# Minibinder mutations against BrxF

The target is the BREX-3 system P-loop-containing protein BrxF.

Target sequence: MIDHRAAARDAKRLLDVTGMSGGKPVLLAGDDNDRRVTLAALSELVGVLPINLNVALAQTLIDSAGTRADVGAIIAAMEPASPVLLLDRIQILLLPQLRTNAIDVLCRVARRRAICASWPGRLEQGRLRYADPDHPECLDEDATRALVLDLSTNEGTYE

Starting binder: MKKEEIEELLIEYFKNKKKFKKMSIKTKKEFFRKLLKSFKDTDDHYLWFILNFAILEFVFSNQ

Backbone model:
């Protein structure tokens, strides 16, 4: 069984280091339950509630319909008093109508804010992957573009 | 709102696009705000996908 509190402490260490250097997004990769419980533990550690991006970004886009939207800027402006952003449920970033790469967006936000996002796709052979190649929401990116915390291999991490 | 009621509204949206296209942008925004509010407490990934798809279709068709 994975130690979700230890994983949350690891995620916080990554946020503290990477955010100060204009860094990469921290991504939680693994089973839905492991990501959810780890993100909840991280939320307690840093005193910040997770943002359901499927709701929050959709709401902002509805309100601004009729004008052009910069998705990265919208996300970066969320919770301005918060020292970090915790992003839950980010599947809206993977929809092809948005005409943007989810990893590109998260990287752009990470240059301005320390962020940790729950990654809904897979981590395979050093690649961040989502959907099958024949689907329009397919994504396949080099995992080194982010700081990926692989929850499937975190069992022996006692720190 | 019940999950089945939400599904029926989405089906009606997709079946009645001509009617929906004629609505004012204000009326369209209210429709999607109402749906989004109803979904915020559900964990049905399929409904989230369909709702977000419909919202993005609306957003980018009104630029």
């Amino acid at each position: 069984m994975i130690d979700h509190r230890a994983a949350a402490r690891d995620a916080k260490r990554l946020l503290d280091v990477t955010g100060m250097s204009g860094g990469k997004p921290v991504l939680l990769a693994g089973d839905d339950n492991d990501r959810r419980v780890t993100l909840a533990a991280l939320s307690e550690l840093v005193g910040v509630l997770p943002i359901n991006l499927n709701v929050a970004l959709a709401q902002t886009l509805i309100d601004s319909a009729g004008t052009r939207a910069d998705v990265g800027a919208i996300i970066a402006a969320m919770e301005p008093a918060s020292p970090v952003l915790l992003l839950d449920r980010i599947q809206i970033l993977l929809l092809p109508q948005l005409r943007t790469n989810a990893i590109d967006v998260l990287c752009r936000v990470a240059r301005r804010r320390a962020i940790c996002a729950s990654w809904p796709g897979r981590l395979e052979q050093g690649r961040l992957r989502y959907a099958d190649p024949d689907h329009p929401e397919c994504l396949d990116e080099d995992a080194t573009r982010a700081l990926v915390l692989d929850l499937s291999t975190n069992e022996g991490t006692y720190e | 709102m019940k999950k089945e009621e939400i599904e029926e509204l989405l089906i009606e949206y997709f079946k009645n696009k001509k009617k929906f296209k004629k609505m004012s942008i204000k009326t369209k925004k209210e429709f999607f705000r109402k749906l989004l509010k109803s979904f915020k407490d559900t964990d049905d990934h399929y409904l989230w996908f369909i709702l977000n798809f419909a919202i993005l279709e609306f957003v980018f068709s009104n630029q």

Every structure and outcome here is a prediction, and none comes from a binding experiment.

## I55D and L56H

Mutating the binder from I to D at position 55 and L to H at position 56 is predicted to be very harmful. In the starting baseline, these helix 3 residues cover target A58, I62, I92, L95, Q97 and L98. The mutant cannot be placed reliably, probably because polar groups suit this largely hydrophobic surface poorly.

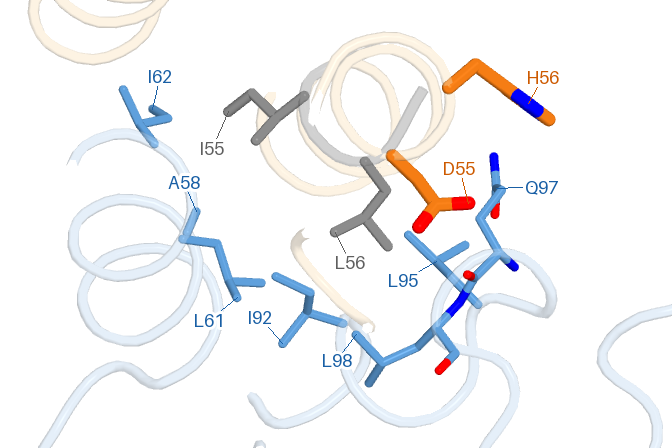
I55D and L56H overlaid on the earlier pose near target I62 and L95, with old side chains gray, new ones orange and target residues blue. Here and below, any dashes link polar atoms that lie close in one sampled model; the text counts only contacts that most of the models share.

## F49R and F53I

Predicted affinity increases with F to R at position 49 and F to I at position 53. R49 trades packing against target L95 for a salt bridge to E137, while I53 keeps the contact with target Q97 and takes over L95. Either may contribute, and both enter the baseline.

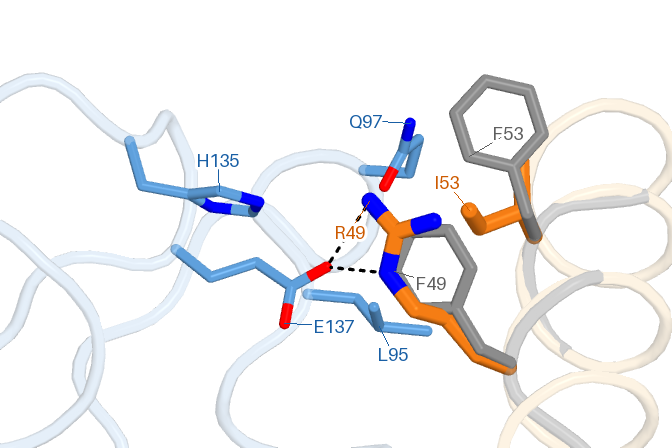
F49R and F53I with target L95, Q97 and E137.

## F32L, R49K and I55F

The modelled interface deteriorates sharply with F to L at position 32, R to K at position 49 and I to F at position 55. L32 and F55 retain their partners, and K49 still pairs with target E137. Binder K29 loses packing against target A65, but the contacts hardly explain so large a drop.

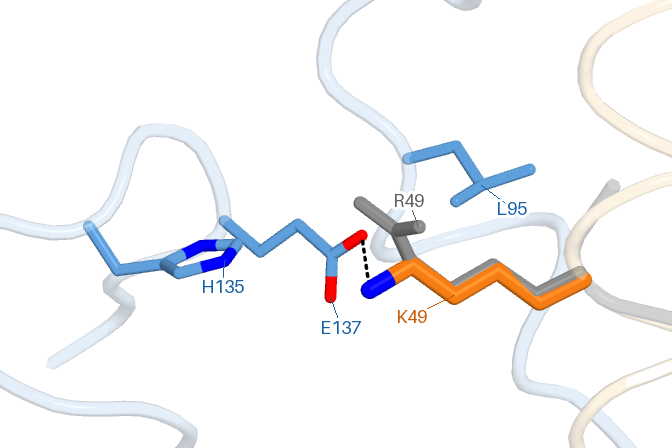
R49K with target L95, H135 and E137.

## R33F, E57D and F60L

R to F at position 33, E to D at position 57 and F to L at position 60 are together predicted to be harmless. F33 replaces a salt bridge to target D63 with packing along Q59, I62 and D63, perhaps an even trade. Position 57 has little contact to lose, and L60 meets target Q97 instead of L98. The baseline stays.

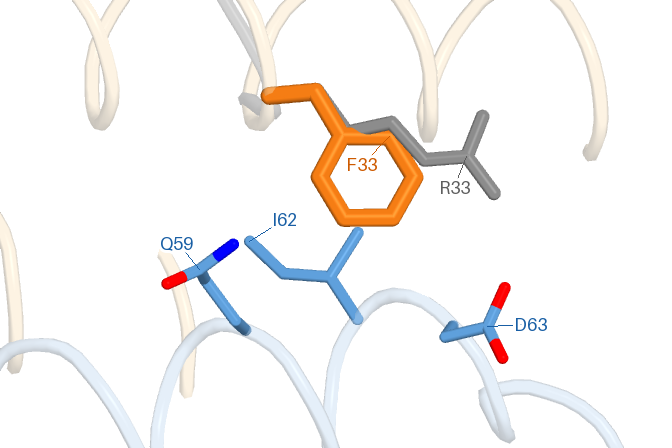
R33F with target Q59, I62 and D63.

## W48R, F60N and Q63E

The design with W to R at position 48, F to N at position 60 and Q to E at position 63 is predicted to bind more tightly and becomes the baseline. R48 keeps target N54 and exchanges V55 for Q91. N60 leaves target L98 to hydrogen-bond with the Q97 backbone, and E63 adds a salt bridge to target R99. Polar side chains appear to suit these surroundings.

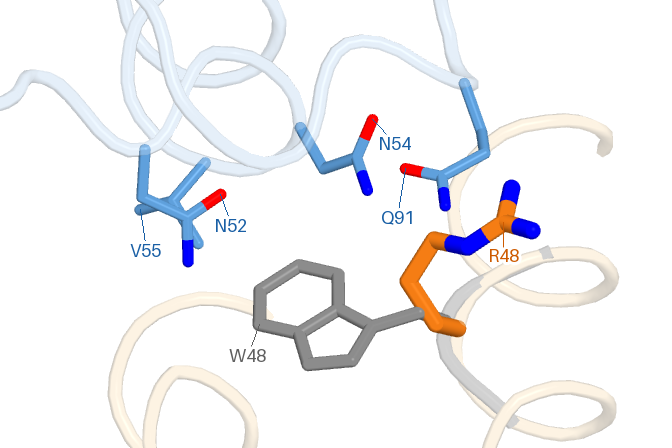
W48R with target N54, V55 and Q91.

## I25V, R48D and L56G

Predicted affinity decreases steeply with I to V at position 25, R to D at position 48 and L to G at position 56. The binder shifts, and although D48 pairs with target R89, V25 loses target A65. Glycine has no side chain to cover target L95, Q97 and L98, a likely cost.

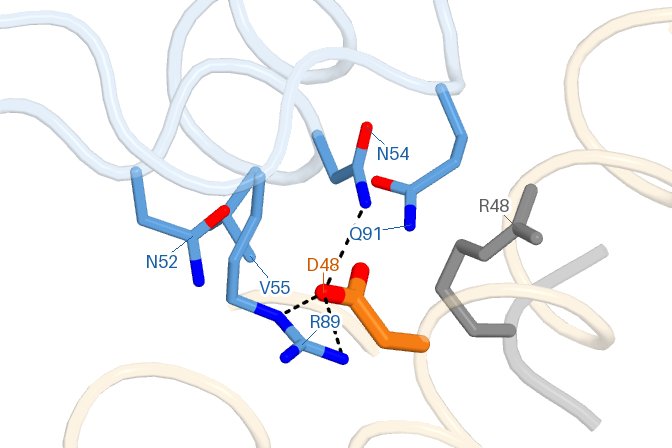
R48D with target N54, R89 and Q91.

## L36V, I53K and E63D

Combining L to V at position 36, I to K at position 53 and E to D at position 63 is predicted to be harmful. V36 swaps target A58 for I62, and K53 only grazes target L95 and Q97. The salt bridge to target R99 disappears, plausibly because aspartate is too short.

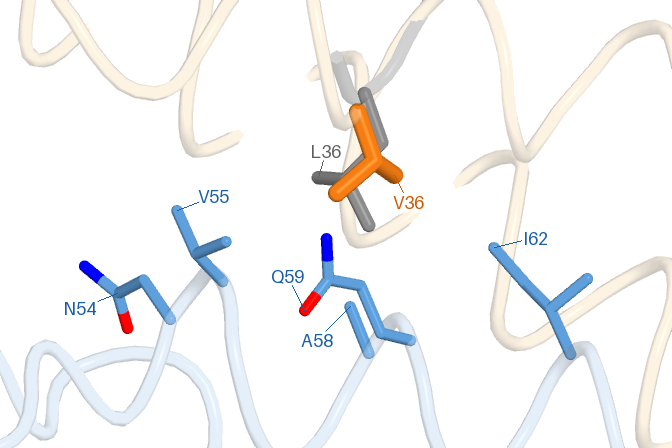
L36V with target V55, A58, Q59 and I62.

## K29M, K40Y and I55M

With K to M at position 29, K to Y at position 40 and I to M at position 55, the design is predicted to bind far more weakly. M29 lacks the amino group for hydrogen bonds to the target backbone at D63 and A65. Y40 keeps target V55, while M55 loses target A58.

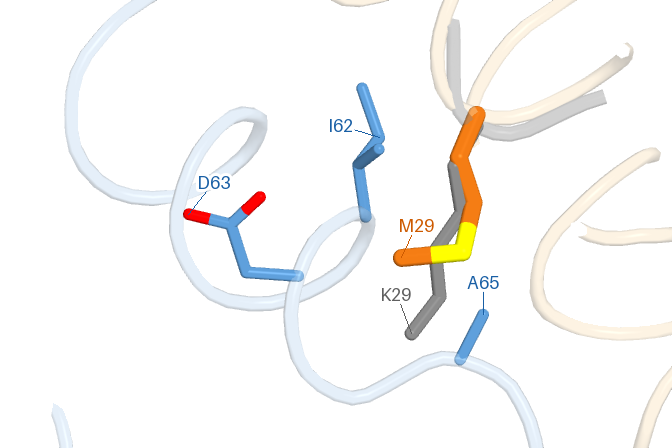
K29M with target I62, D63 and A65.

## R48K, L56A and V59P

R to K at position 48, L to A at position 56 and V to P at position 59 are jointly predicted to be very harmful. No reliable pose emerges. Alanine removes most of a well-packed leucine, and proline may distort helix 3 where binder V59 meets target L61.

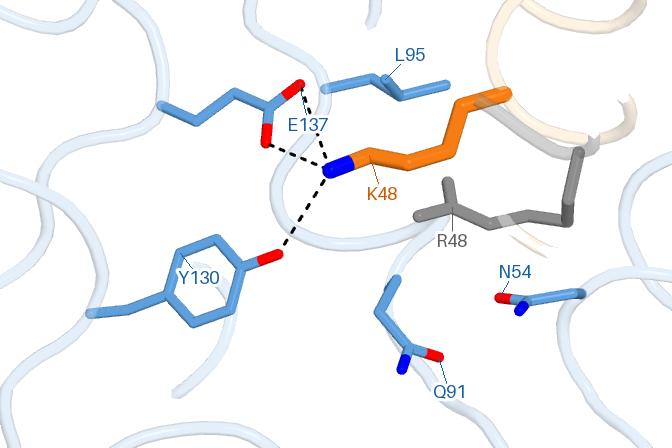
R48K with target N54, Q91 and L95.

## N52F and N62G

Predicted affinity is about unchanged by N to F at position 52 and N to G at position 62, so the baseline stays. Hydrogen bonds to the target backbone at N54 and G66 vanish, but F52 lies against target N54 and A58, which may compensate.

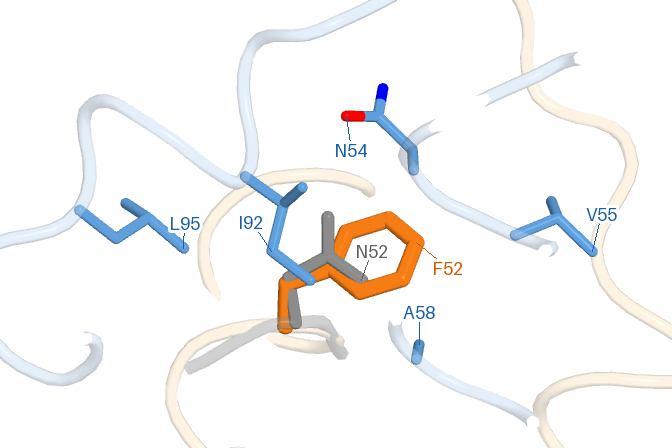
N52F with target N54, A58 and I92.

## K21Q and N60K

Changing K to Q at position 21 and N to K at position 60 is predicted to be harmless, and is not carried forward. Position 21 makes no lasting contact either way. K60 gains packing on target L98, perhaps offsetting the lost bond to Q97 and the nearby positive charge of R99.

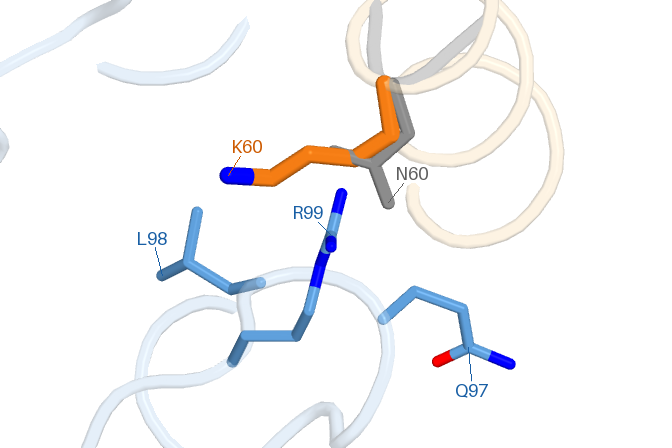
N60K with target Q97, L98 and R99.

## K40F, L56D and E63H

The modelled interface deteriorates greatly with K to F at position 40, L to D at position 56 and E to H at position 63. The binder adopts another pose, with F40 against target N54, A58, I92 and L95. D56 replaces leucine's packing with a hydrogen bond to target Q97, and H63 loses the salt bridge to target R99.

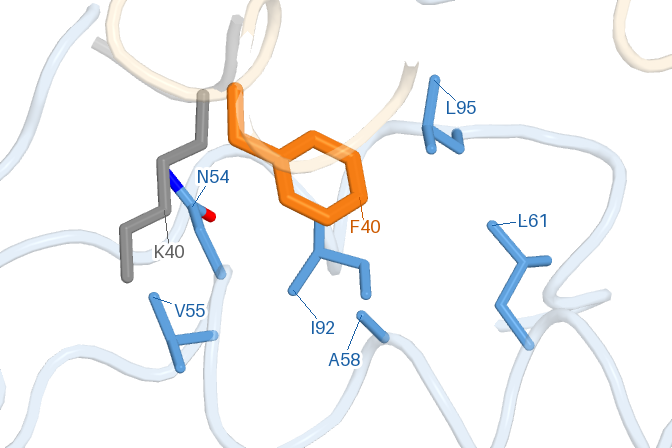
K40F with target N54, A58, I92 and L95, the old binder overlaid on the new pose.

## I53N, V59I and N60Y

Predicted affinity decreases strongly with I to N at position 53, V to I at position 59 and N to Y at position 60. N53 and I59 still touch target L95 and L61, respectively, while Y60 exchanges the hydrogen bond to target Q97 for packing. On helix 2, K29 loses its bonds to the target backbone, suggesting that the disturbance spreads.

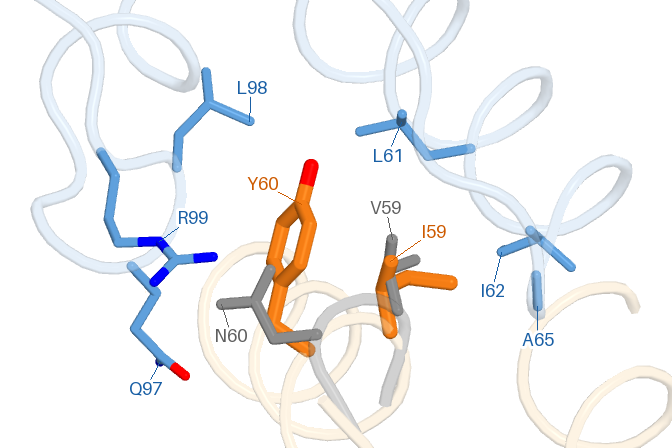
N60Y and V59I with target L61, Q97 and L98.

## K29V, L36W and I53F

The design with K to V at position 29, L to W at position 36 and I to F at position 53 is predicted to bind much more weakly. W36 adds contact with target I62 and a bond to the V55 backbone. However, V29 cannot make lysine's hydrogen bonds, and F53 loses target L95.

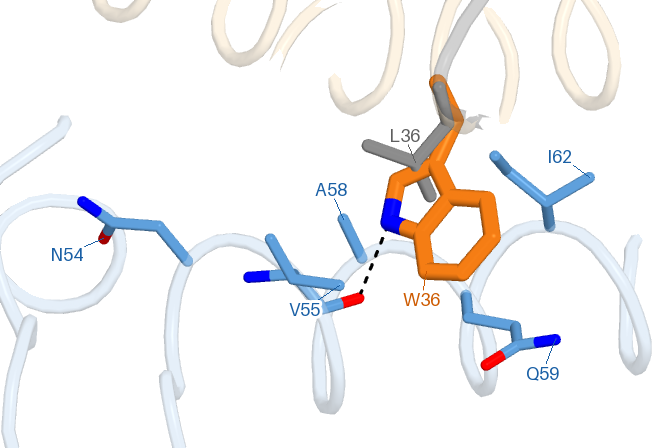
L36W with target V55, A58, Q59 and I62.

## K29V and R48K

Pairing K to V at position 29 with R to K at position 48 is predicted to be very harmful. V29 keeps only target I62, without the backbone bonds. K48 gives up target N54 and Q91 and sits near R89, where like charges may repel.

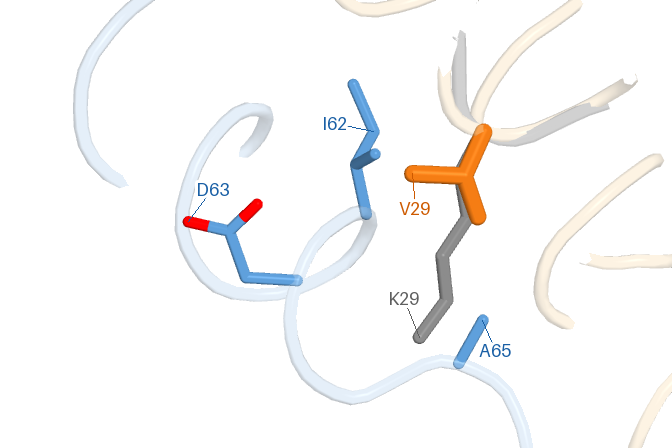
K29V with target I62, D63 and A65.

## R48H and I53S

The modelled interface deteriorates with R to H at position 48 and I to S at position 53. Both replacements seem too short: H48 loses target N54 and Q91, and S53 merely brushes target L95 and Q97. Binder N52 also loses its bond to the target N54 backbone.

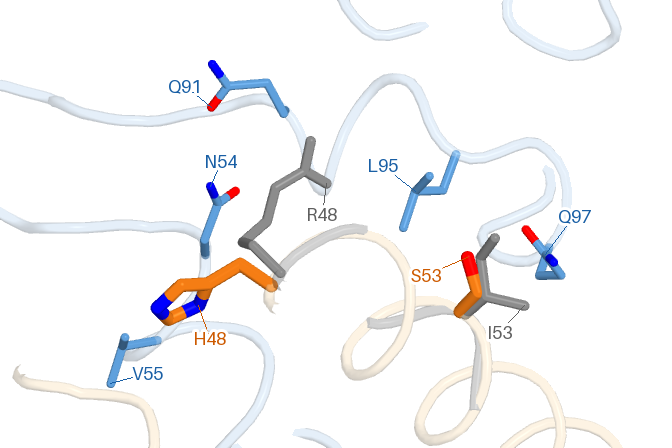
R48H and I53S with target N54, Q91, L95 and Q97.

## I25L and N52Q

I to L at position 25 with N to Q at position 52 is predicted to be helpful, giving a new baseline. L25 preserves contact with target A65. The longer Q52 hydrogen-bonds to the side chain of target N54 instead of its backbone, and reaches L95 as well as I92. Binder D41 also gains hydrogen bonds to target N52 and N54.

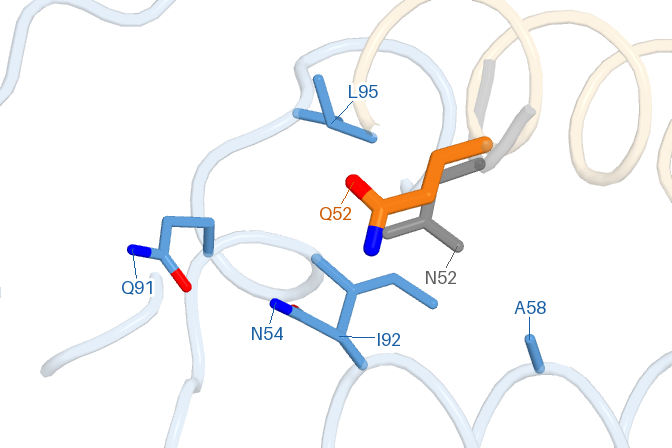
N52Q with target N54, I92 and L95.

## K28Q, Y46K and F58M

Predicted affinity increases with K to Q at position 28, Y to K at position 46 and F to M at position 58, and all join the baseline. Only M58 steadily touches the target, at I62 and A65, as F58 does. The benefit may be indirect: binder D43 gains a salt bridge to target R89, and binder R48 and Q52 add contacts with target N54.

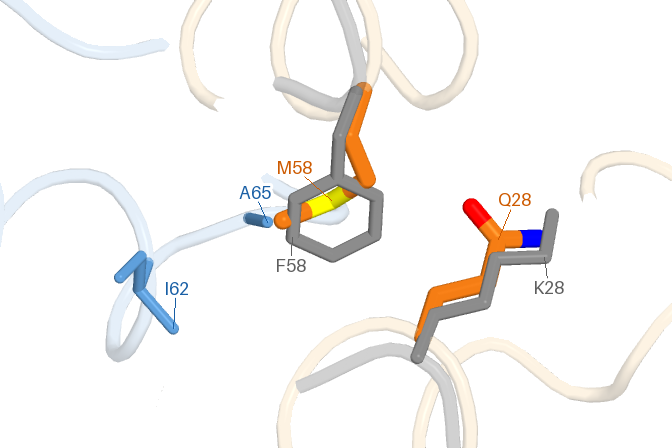
F58M and K28Q with target I62 and A65.

## K29Y and E63Y

With K to Y at position 29 and E to Y at position 63, the design is predicted to bind far more weakly. Y29 rests on target I62 and A65 without lysine's hydrogen bonds, and Y63 leaves target R99 for T67 and R68. Aromatic packing apparently does not replace these polar links.

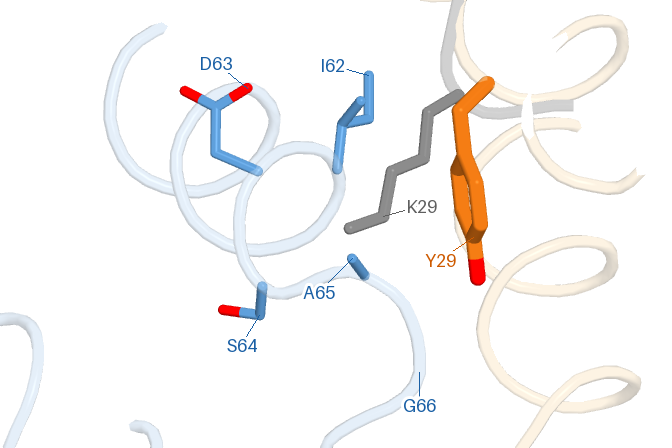
K29Y with target I62, D63 and A65.

## What BrxF wants from a binder

The best design carries I25L, K28Q, Y46K, W48R, F49R, N52Q, F53I, F58M, F60N and Q63E. It is predicted to bind far more tightly than the start, with a confidently modelled interface.

Final sequence: MKKEEIEELLIEYFKNKKKFKKMSLKTQKEFFRKLLKSFKDTDDHKLRRILQIAILEMVNSNE

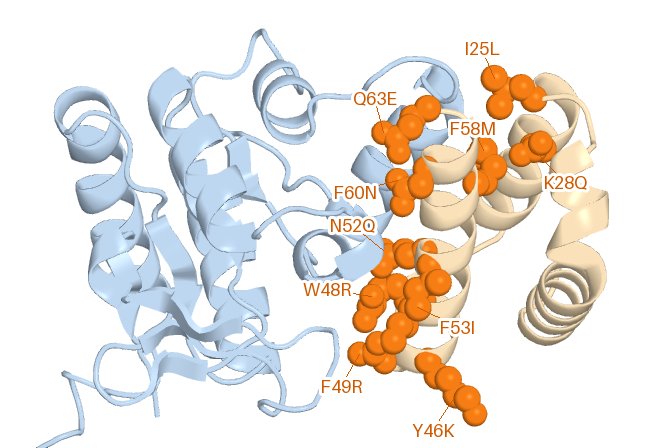
The final complex, with the target pale blue, the binder pale orange and mutated side chains as orange spheres.

The predictions favor a hydrophobic core, with binder L36, I53, I55, L56, M58 and V59 covering target V55, A58, L61, I62, L95 and L98. Around it they favor polar side chains with enough reach: K29 for the target backbone at D63 and A65, R48 and Q52 for target N54, R49 for target E137, and E63 for target R99. Binder D41 and D43 pair with target R89. Binder positions 33, 52 and 60 tolerate some variety.

Designs fare worse in the predictions when they replace K29, R48 or I55, make position 56 small or polar, make position 53 polar, or put proline in helix 3. Because the mutations always come in groups, each single-position preference remains an inference.